# Changing a minibinder against L-serine deaminase

The target is L-serine deaminase from Bacillota: MREYSAFDILGPIMIGPSSSHTAGAARLGKIAKTIAGGKILKVQFLLHGSFAKTYKGHGTDKALVAGILGMDPWDENLKESIILARKEGIKIEFKEIDLGDVHPNTVKFIIEKDNGETCEMVGSSIGGGNVVISEVDGDKIEFTGSYPTILINHMDVPGMVAKVSDILYKHKINIAFMRVYRKSTRGSGATMVFEVDDLISEDVVNEINEISNIKKIRAINPITEEE

The starting binder is: MNIEKKFLDAFVEKEDEDGNEISIEVMYVSDDKEPLVAISTWHLGTETIDFFEEEEFDEVRKAIKELIEYMKDRDPEAAKVLQEILDAL

This is the structural model for those sequences.
Amino acid sequence: MREYSAFDILGPIMIGPSSSHTAGAARLGKIAKTIAGGKILKVQFLLHGSFAKTYKGHGTDKALVAGILGMDPWDENLKESIILARKEGIKIEFKEIDLGDVHPNTVKFIIEKDNGETCEMVGSSIGGGNVVISEVDGDKIEFTGSYPTILINHMDVPGMVAKVSDILYKHKINIAFMRVYRKSTRGSGATMVFEVDDLISEDVVNEINEISNIKKIRAINPITEEE
Amino acid sequence: MNIEKKFLDAFVEKEDEDGNEISIEVMYVSDDKEPLVAISTWHLGTETIDFFEEEEFDEVRKAIKELIEYMKDRDPEAAKVLQEILDAL
Repeated sequence: MREYSAFDILGPIMIGPSSSHTAGAARLGKIAKTIAGGKILKVQFLLHGSFAKTYKGHGTDKALVAGILGMDPWDENLKESIILARKEGIKIEFKEIDLGDVHPNTVKFIIEKDNGETCEMVGSSIGGGNVVISEVDGDKIEFTGSYPTILINHMDVPGMVAKVSDILYKHKINIAFMRVYRKSTRGSGATMVFEVDDLISEDVVNEINEISNIKKIRAINPITEEE
Repeated sequence: MNIEKKFLDAFVEKEDEDGNEISIEVMYVSDDKEPLVAISTWHLGTETIDFFEEEEFDEVRKAIKELIEYMKDRDPEAAKVLQEILDAL
């Protein structure tokens, strides 16, 4: 109860299983939904051994599914998420897996979409409702979800960072942290991660998406309490 | 006009013949549509989720009665919720 964050909700609001497991799991699921985009047909949740051993008694399976459905951790329908997923035609599978040297509360999502594409994400619930995303579509990256985050897949060519940061500047968006991750083969692709100080609007996303050599852009705004 | 939804959720832990833990969750939902039961079983590193509609409730009733008998002396609160689900079927 001594965790103080945007989710420091007094007891009655966070009643039930461990808030750390439930809130973090729902946040991971919602981030995975946002990263996947489009219409989800099936999700496999591969739970790292430590996480798998405690998840059932804490409602973590329901929280993971709730996030996939777009729910926030405080959603009153969270407990019904598995039934609601069935009603939306989303197939759900859970299995224990050993992901090696990772945080004890780590899950890998394998998401199948109606367009035949798959999306993968690895994330961890690190306590206090906080999360870390460590892989997207097999690419090792890192962001925490504590900031509004822009994830950009693009061609590995000159000028990409400059063009994106110029749009952020014009919208007066301050960058808290940024990284660029390259694939091993130059020119094959790269991923930019921007953690920024302001919520990311559709206008910003649309302007960045118009830049030549942008393959894909996702905006992940943090979950806010009571707002 | 609003139609009230009913949702009941029972969580059961038991052991298989070799002493391995089995976690079973029985969920019942009804609304202005047909009732649905979901049974989630975690065993040996895998979760299996089965859904049952009204036509299949005879099998569900049998399973719930067995769980109540198992749980009544082990976890009376779980047995009580299972009985509430059974009564709703």

Every structure and binding outcome here is a computational prediction, and none comes from an experiment.

## Glutamate 25 to aspartate

Is changing the binder's glutamate 25 to aspartate likely to harm binding?

Prediction: No, it is likely beneficial.

On the binder's second strand, Glu25 forms a salt bridge with target Lys62 but lies near the negative target Asp61. Aspartate, one carbon shorter, keeps the bridge without that close approach, which probably eases repulsion. Binder Trp42 also gains contact with target Lys56. This variant becomes the template, the best design so far and the basis for further changes.

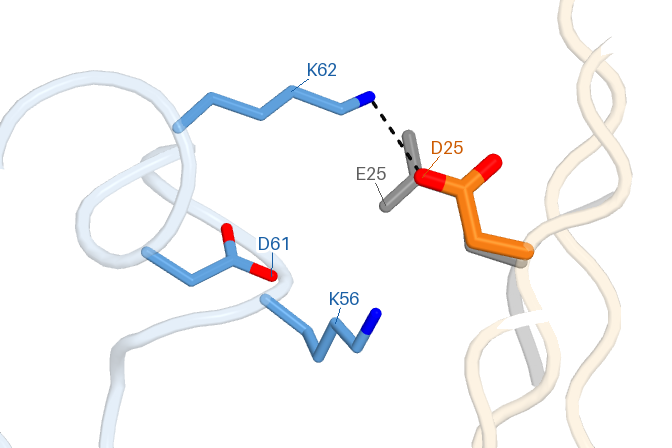
Glutamate 25 to aspartate, with the old side chain gray, the new one orange, and target Lys56, Asp61 and Lys62 blue. Throughout, dashed lines are the polar contacts of just the one model drawn; the discussion ignores those that don't recur across predictions.

## Phenylalanine 11 to tyrosine and valine 29 to tyrosine

Is binding tighter or looser with these two tyrosines?

Prediction: Tighter.

On the second strand, Val29 touches only target Ile83, whereas Tyr29 also reaches Glu80 and Lys87. On the first strand, the ring at position 11 moves from target Lys56 to Gly57. Binder Lys5 gains a hydrogen bond to target Asn77, although polar links to target Lys56 and Lys87 are lost elsewhere. Broader coverage of the target helix may explain the gain, but neither change is tested alone. Both enter the template.

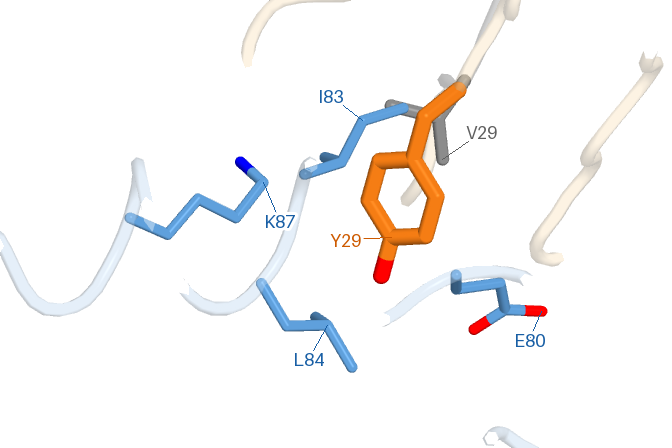
Valine 29 to tyrosine, with target Glu80, Ile83, Leu84 and Lys87.

## Glutamate 15 to lysine, serine 23 to glutamate, valine 60 to alanine and arginine 61 to lysine

With these changes, does the binder become less sticky toward the target?

Prediction: No, it becomes stickier.

Ser23, on the second strand, only grazes target Lys56. Glu23 rests against it and hydrogen-bonds to the backbone of target Gly57, while binder Tyr11, Ser40 and Glu47 also engage Lys56. Position 15 on the first strand and positions 60 and 61 on the binder's helix have no lasting target contact before or after. Glu23 is therefore the likeliest contributor, though it is not isolated. All four changes join the template.

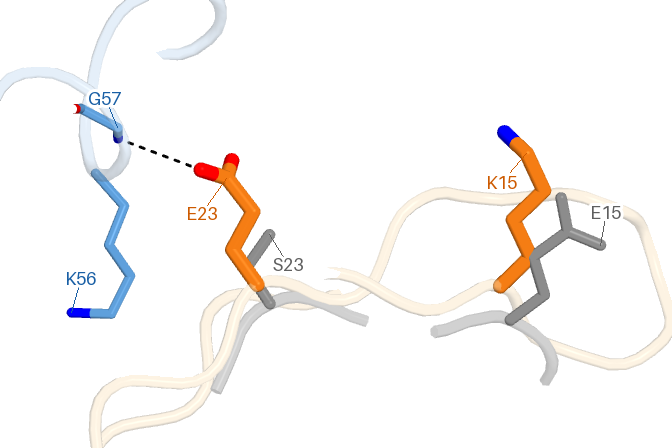
Serine 23 to glutamate and glutamate 15 to lysine, with target Lys56 and Gly57.

## Leucine 36 to isoleucine

What's the binding verdict on leucine 36 to isoleucine?

Prediction: Indifferent, with no real change.

Either side chain lies against target Ile83 from the third strand, and binder Ala38 now joins in. The two isomers seem to serve this hydrophobic spot equally well. The template keeps Leu36.

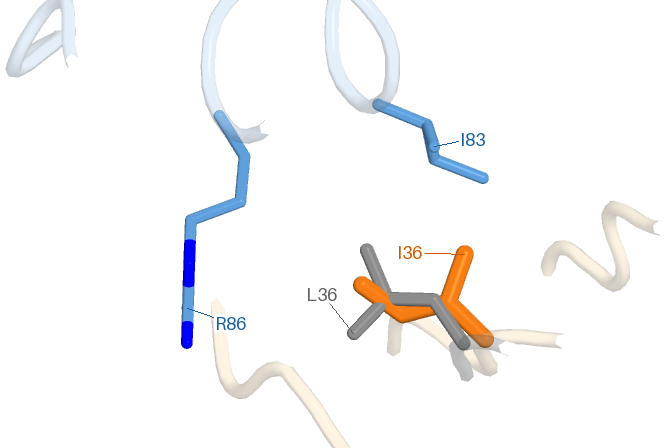
Leucine 36 to isoleucine, with target Ile83 and Arg86.

## Serine 40 to tryptophan and glutamate 47 to isoleucine

Given this pair, would the binder hold the target more firmly?

Prediction: No, less firmly.

Binder Ser40 and Glu47, on the third and fourth strands, both make polar contacts with target Lys56. Glu47 also hydrogen-bonds to target Tyr55 and pairs backbone to backbone with target Phe94. In the variant, Trp40 meets target Asp61 instead, Ile47 retains only packing against Phe94, and the binder shifts. Added bulk and lost backbone pairing may both matter. Neither change is kept.

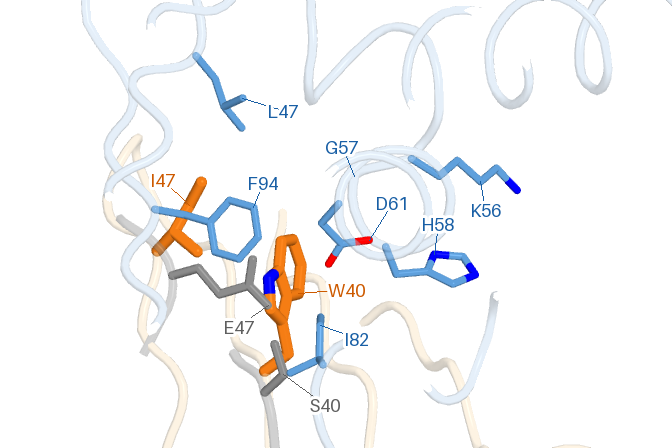
Glutamate 47 to isoleucine and serine 40 to tryptophan, with target residues including Lys56, Asp61 and Phe94.

## Phenylalanine 7 to tryptophan and glutamate 23 to lysine

Are these changes likely to harm binding?

Prediction: Yes, they are likely harmful.

On the first strand, Trp7 keeps phenylalanine's contacts with target Lys79 and Glu80 and adds Ile83. Lys23 still lies along target Lys56, but its hydrogen bond goes to the backbone of target Lys53 rather than Gly57. A positive charge beside Lys56 could be costly, as could the larger ring at position 7. The template stands.

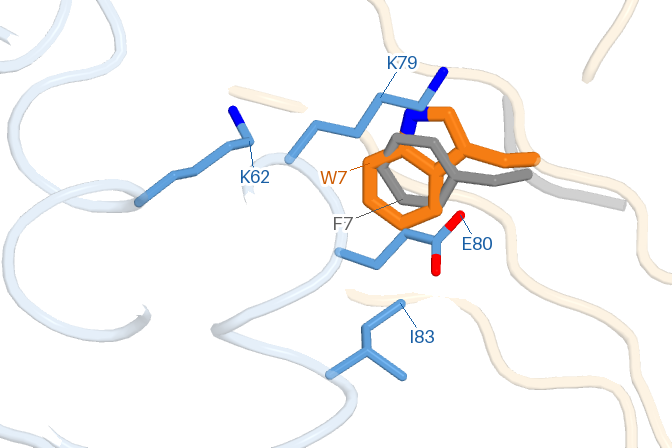
Phenylalanine 7 to tryptophan, with target Lys62, Lys79, Glu80 and Ile83.

## Glutamate 13 to valine

Tighter or looser binding after glutamate 13 to valine?

Prediction: Neither, really.

This first-strand position makes no persistent contact with the target in either form. Valine generally suits strands, but that brings no evident benefit here, and Glu13 stays.

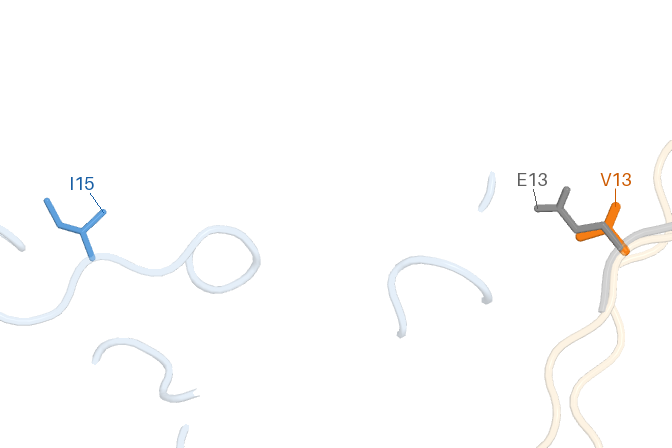
Glutamate 13 to valine, with target Ile15.

## Glutamate 13 to proline

Does glutamate 13 to proline make the binder less sticky?

Prediction: No, it is about equally sticky.

Like glutamate, Pro13 does not steadily engage the target. Proline often disrupts strands because it lacks a backbone amide hydrogen, and the contacts do not explain why it is tolerated here. The template is unchanged.

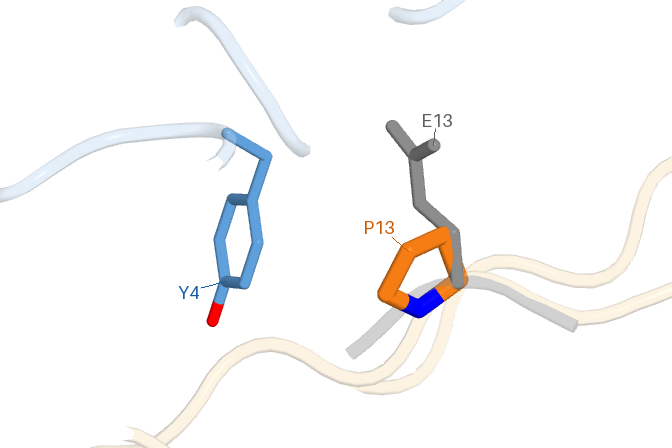
Glutamate 13 to proline, with the old binder overlaid on the new pose and target Tyr4 drawn.

## Tyrosine 11 to valine and glutamate 23 to tryptophan

What's the binding verdict on this pair?

Prediction: Indifferent, with binding much as before.

Tyr11 covers target Lys56 and Gly57, while the smaller Val11 merely brushes Gly57. Trp23 stays against Lys56 but lacks glutamate's hydrogen bond to Gly57. Its broad ring may make up for the losses, so that bond appears dispensable in this setting. Neither change is carried forward.

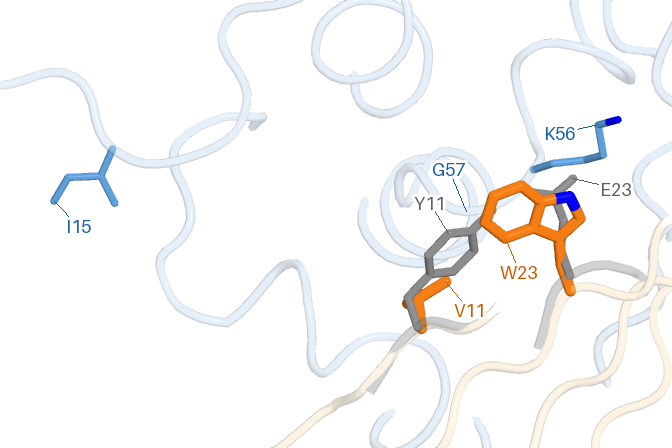
Glutamate 23 to tryptophan and tyrosine 11 to valine, with target Ile15, Lys56 and Gly57.

## Aspartate 9 to isoleucine

Would aspartate 9 to isoleucine give the binder a firmer hold?

Prediction: No, a weaker one.

Asp9, on the first strand, forms a salt bridge with target Lys62, which the uncharged Ile9 hardly reaches. The binder shifts, Tyr11 and Glu23 lose their contacts with target Gly57, and binder Asp25 ends up near the like-charged target Asp61. This lone change suggests that the bridge helps position the whole sheet. The template keeps Asp9.

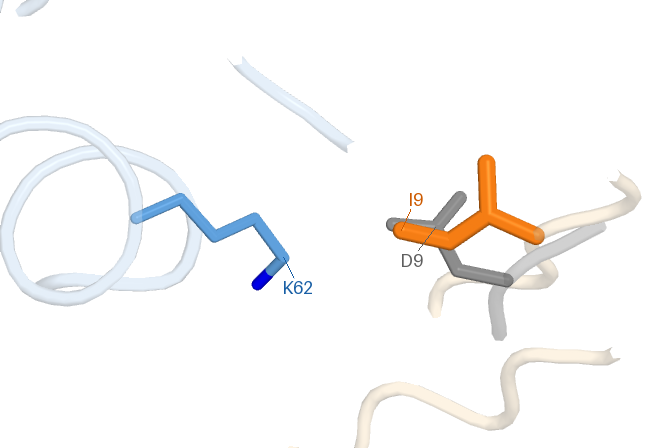
Aspartate 9 to isoleucine, with target Lys62.

## Tyrosine 11 to leucine, glutamate 34 to tyrosine, tryptophan 42 to aspartate and phenylalanine 51 to tyrosine

Is this combination likely to harm binding?

Prediction: Yes, it is likely harmful.

From the third strand, Trp42 spans target Leu47, Ala52, Tyr55, Lys56, Phe94, Lys95 and Glu96. Asp42 touches only Lys56. Leu11 gives up contact with target Gly57, while Tyr34, in a loop, and Tyr51, on the fourth strand, add hydrogen bonds to target Lys87 and Ile82 respectively. Losing the large ring at position 42 plausibly outweighs those gains, though the effects cannot be separated. The variant is set aside.

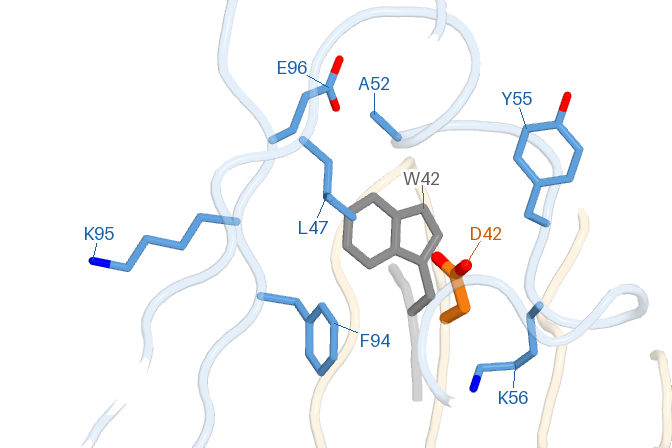
Tryptophan 42 to aspartate, with target Leu47, Ala52, Tyr55, Lys56, Phe94, Lys95 and Glu96.

## Aspartate 9 to glutamate, aspartate 25 to glutamate, glutamate 47 to methionine and glutamate 53 to glycine

Is binding tighter or looser after these changes?

Prediction: Looser.

Glu9 and Glu25 still pair with target Lys62, but Glu25 again approaches target Asp61. Met47 keeps the backbone bond to target Phe94 while losing the polar links to target Tyr55 and Lys56. In a binder loop, Gly53 gives up the salt bridge to target Arg86. Glu25 is a reasonable suspect because it undoes an earlier gain, but the others may contribute. None is kept.

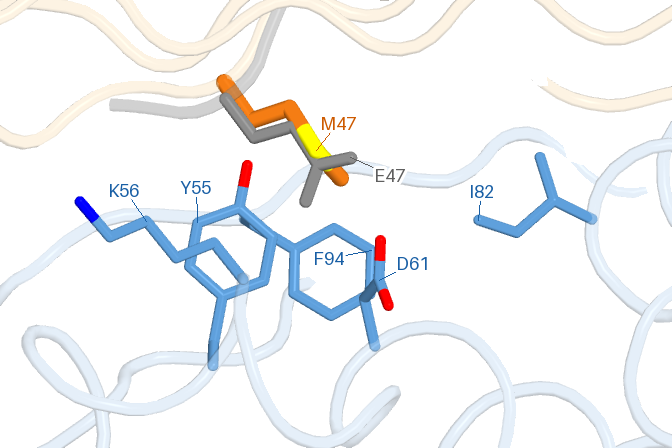
Glutamate 47 to methionine, with target Tyr55, Lys56, Asp61, Ile82 and Phe94.

## Aspartate 25 to arginine, leucine 36 to methionine, glutamate 47 to phenylalanine and isoleucine 49 to phenylalanine

Does this variant stick less well to the target?

Prediction: Yes, it is far less sticky.

Arg25 pairs with target Asp61 but puts a positive charge beside target Lys62, aspartate's former partner. Phe47 loses the backbone bond to target Phe94 and the salt bridge to target Lys56, and the binder sits differently. Met36 extends to target Arg86 and Lys87, and Phe49, on the fourth strand, to target Ile92. The extra packing apparently cannot offset the disturbed charges and strand pairing. The template stays as it is.

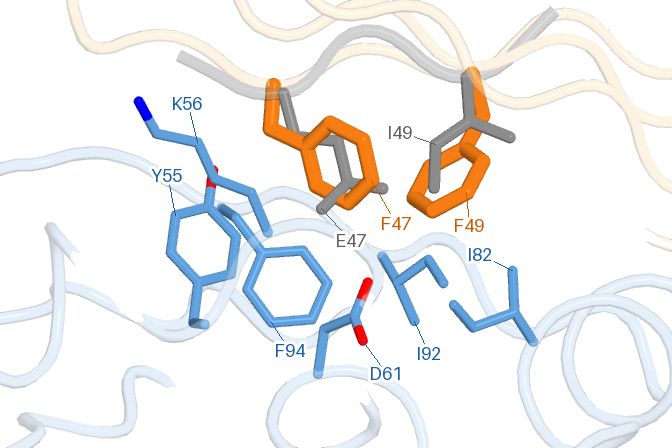
Glutamate 47 to phenylalanine and isoleucine 49 to phenylalanine, with target residues including Tyr55, Ile82, Ile92 and Phe94.

## Tyrosine 11 to phenylalanine, glutamate 23 to serine, threonine 46 to lysine and phenylalanine 51 to tyrosine

What's the binding verdict on this set?

Prediction: Unfavorable, with weaker binding.

The rings at positions 11 and 51 keep their packing partners. Ser23 loses the hydrogen bond to target Gly57, and Lys46, on the fourth strand, lies against target Lys95, which threonine only skims. The shorter residue 23 or the neighboring lysines might be responsible, but the contacts offer no clear cause. These changes are dropped.

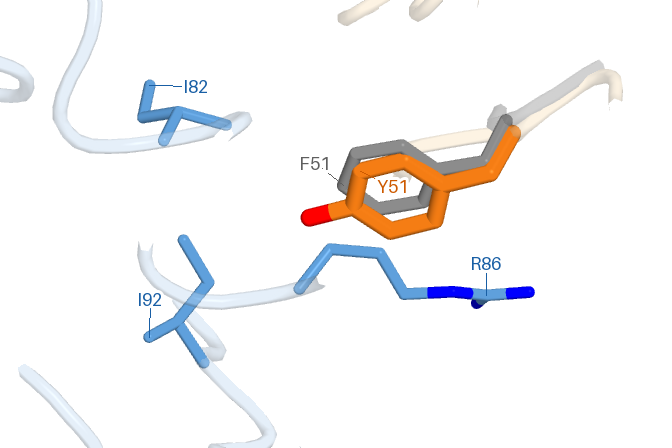
Phenylalanine 51 to tyrosine, with target Ile82, Arg86 and Ile92.

## Leucine 36 to glutamate

With leucine 36 to glutamate, would the binder hold on more firmly?

Prediction: No, less firmly.

Glu36 trades leucine's contact with target Ile83 for a salt bridge to target Lys87. Since isoleucine is tolerated here, hydrophobic cover for Ile83 seems worth more than a charge pair that must compete with water. Leu36 remains.

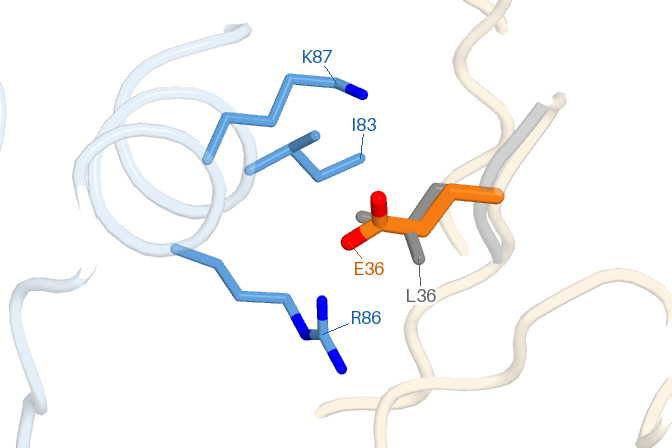
Leucine 36 to glutamate, with target Ile83, Arg86 and Lys87.

## Glutamate 47 to methionine and phenylalanine 51 to tyrosine

Is this pair likely to harm binding?

Prediction: No, it is likely neutral.

Met47 loses glutamate's links to target Tyr55 and Lys56 but preserves the backbone bond to target Phe94. Tyr51 keeps its packing and adds a hydrogen bond to the backbone of target Ile82, a residue that binder Met27 now touches too. Either the gains balance the losses, or backbone pairing matters more than charge at position 47. The template is retained.

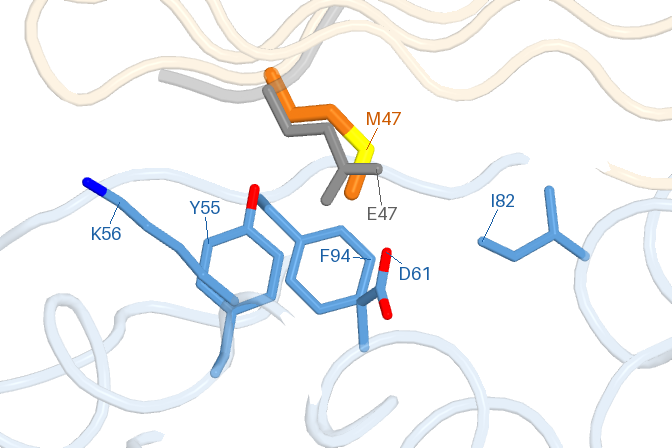
Glutamate 47 to methionine, with target Tyr55, Lys56, Asp61, Ile82 and Phe94.

## Glutamate 23 to tyrosine, tyrosine 29 to tryptophan, alanine 38 to leucine and glutamate 47 to isoleucine

Tighter or looser binding with this combination?

Prediction: Far looser.

In the template, Glu23 bonds to target Gly57, Tyr29 covers the helix around target Ile83, Ala38 on the third strand just reaches Ile83, and Glu47 pairs with target Phe94. The variant cannot be placed reliably on the target, so its contacts are unknown. Crowding by larger side chains is only a guess at the cause. None of the changes is adopted.

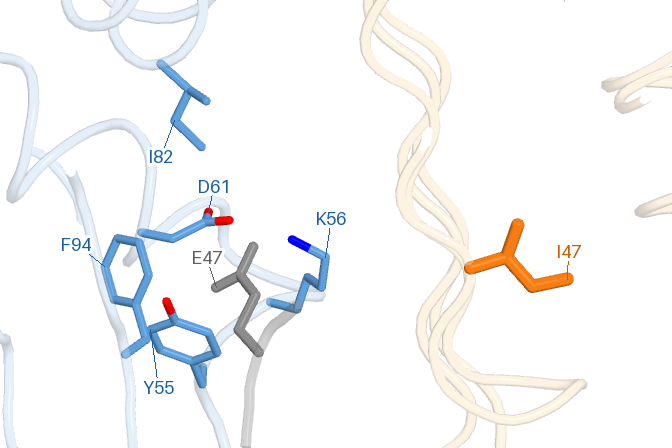
Glutamate 47 to isoleucine, with the variant overlaid on the template's pose beside target Tyr55, Lys56, Asp61, Ile82 and Phe94.

## What this target wants from a binder

The best design overall comes from the third variant: MNIEKKFLDAYVEKKDEDGNEIEIDVMYYSDDKEPLVAISTWHLGTETIDFFEEEEFDEAKKAIKELIEYMKDRDPEAAKVLQEILDAL

It differs from the start by Tyr11, Lys15, Glu23, Asp25, Tyr29, Ala60 and Lys61. Its predicted binding is far better, and its interface is modelled with confidence.

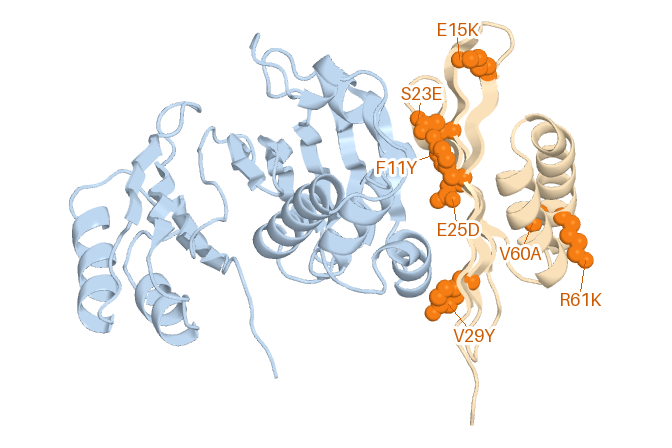
The final complex, with the target pale blue, the binder pale orange and the side chains that differ from the start as orange spheres.

The predictions favor acidic side chains at binder positions 9 and 25, facing target Lys62, with the shorter aspartate at 25 staying clear of target Asp61. Along the target helix from Lys79 to Lys87, they favor a hydrophobic and aromatic surface: Phe7, Tyr29, leucine or isoleucine at 36, Ile49 and Phe51. Binder Lys5 and Glu53 flank it with salt bridges to target Glu80 and Arg86.

The favored design also keeps the broad ring of Trp42 and pairs the backbones of Gly45 and Glu47 with target Glu96 and Phe94. Binder Tyr11, Glu23, Ser40 and Glu47 surround target Lys56, with some latitude at 11, 23 and 47.

Single changes argue against removing the charge at position 9, lengthening the acid at 25 or placing an acid at 36. Combined changes warn, less certainly, against positive charges at 23 or 25, a small acid at 42, and bulky replacements that may disturb the backbone pairing at 47. Additional contacts do not by themselves mean stronger predicted binding.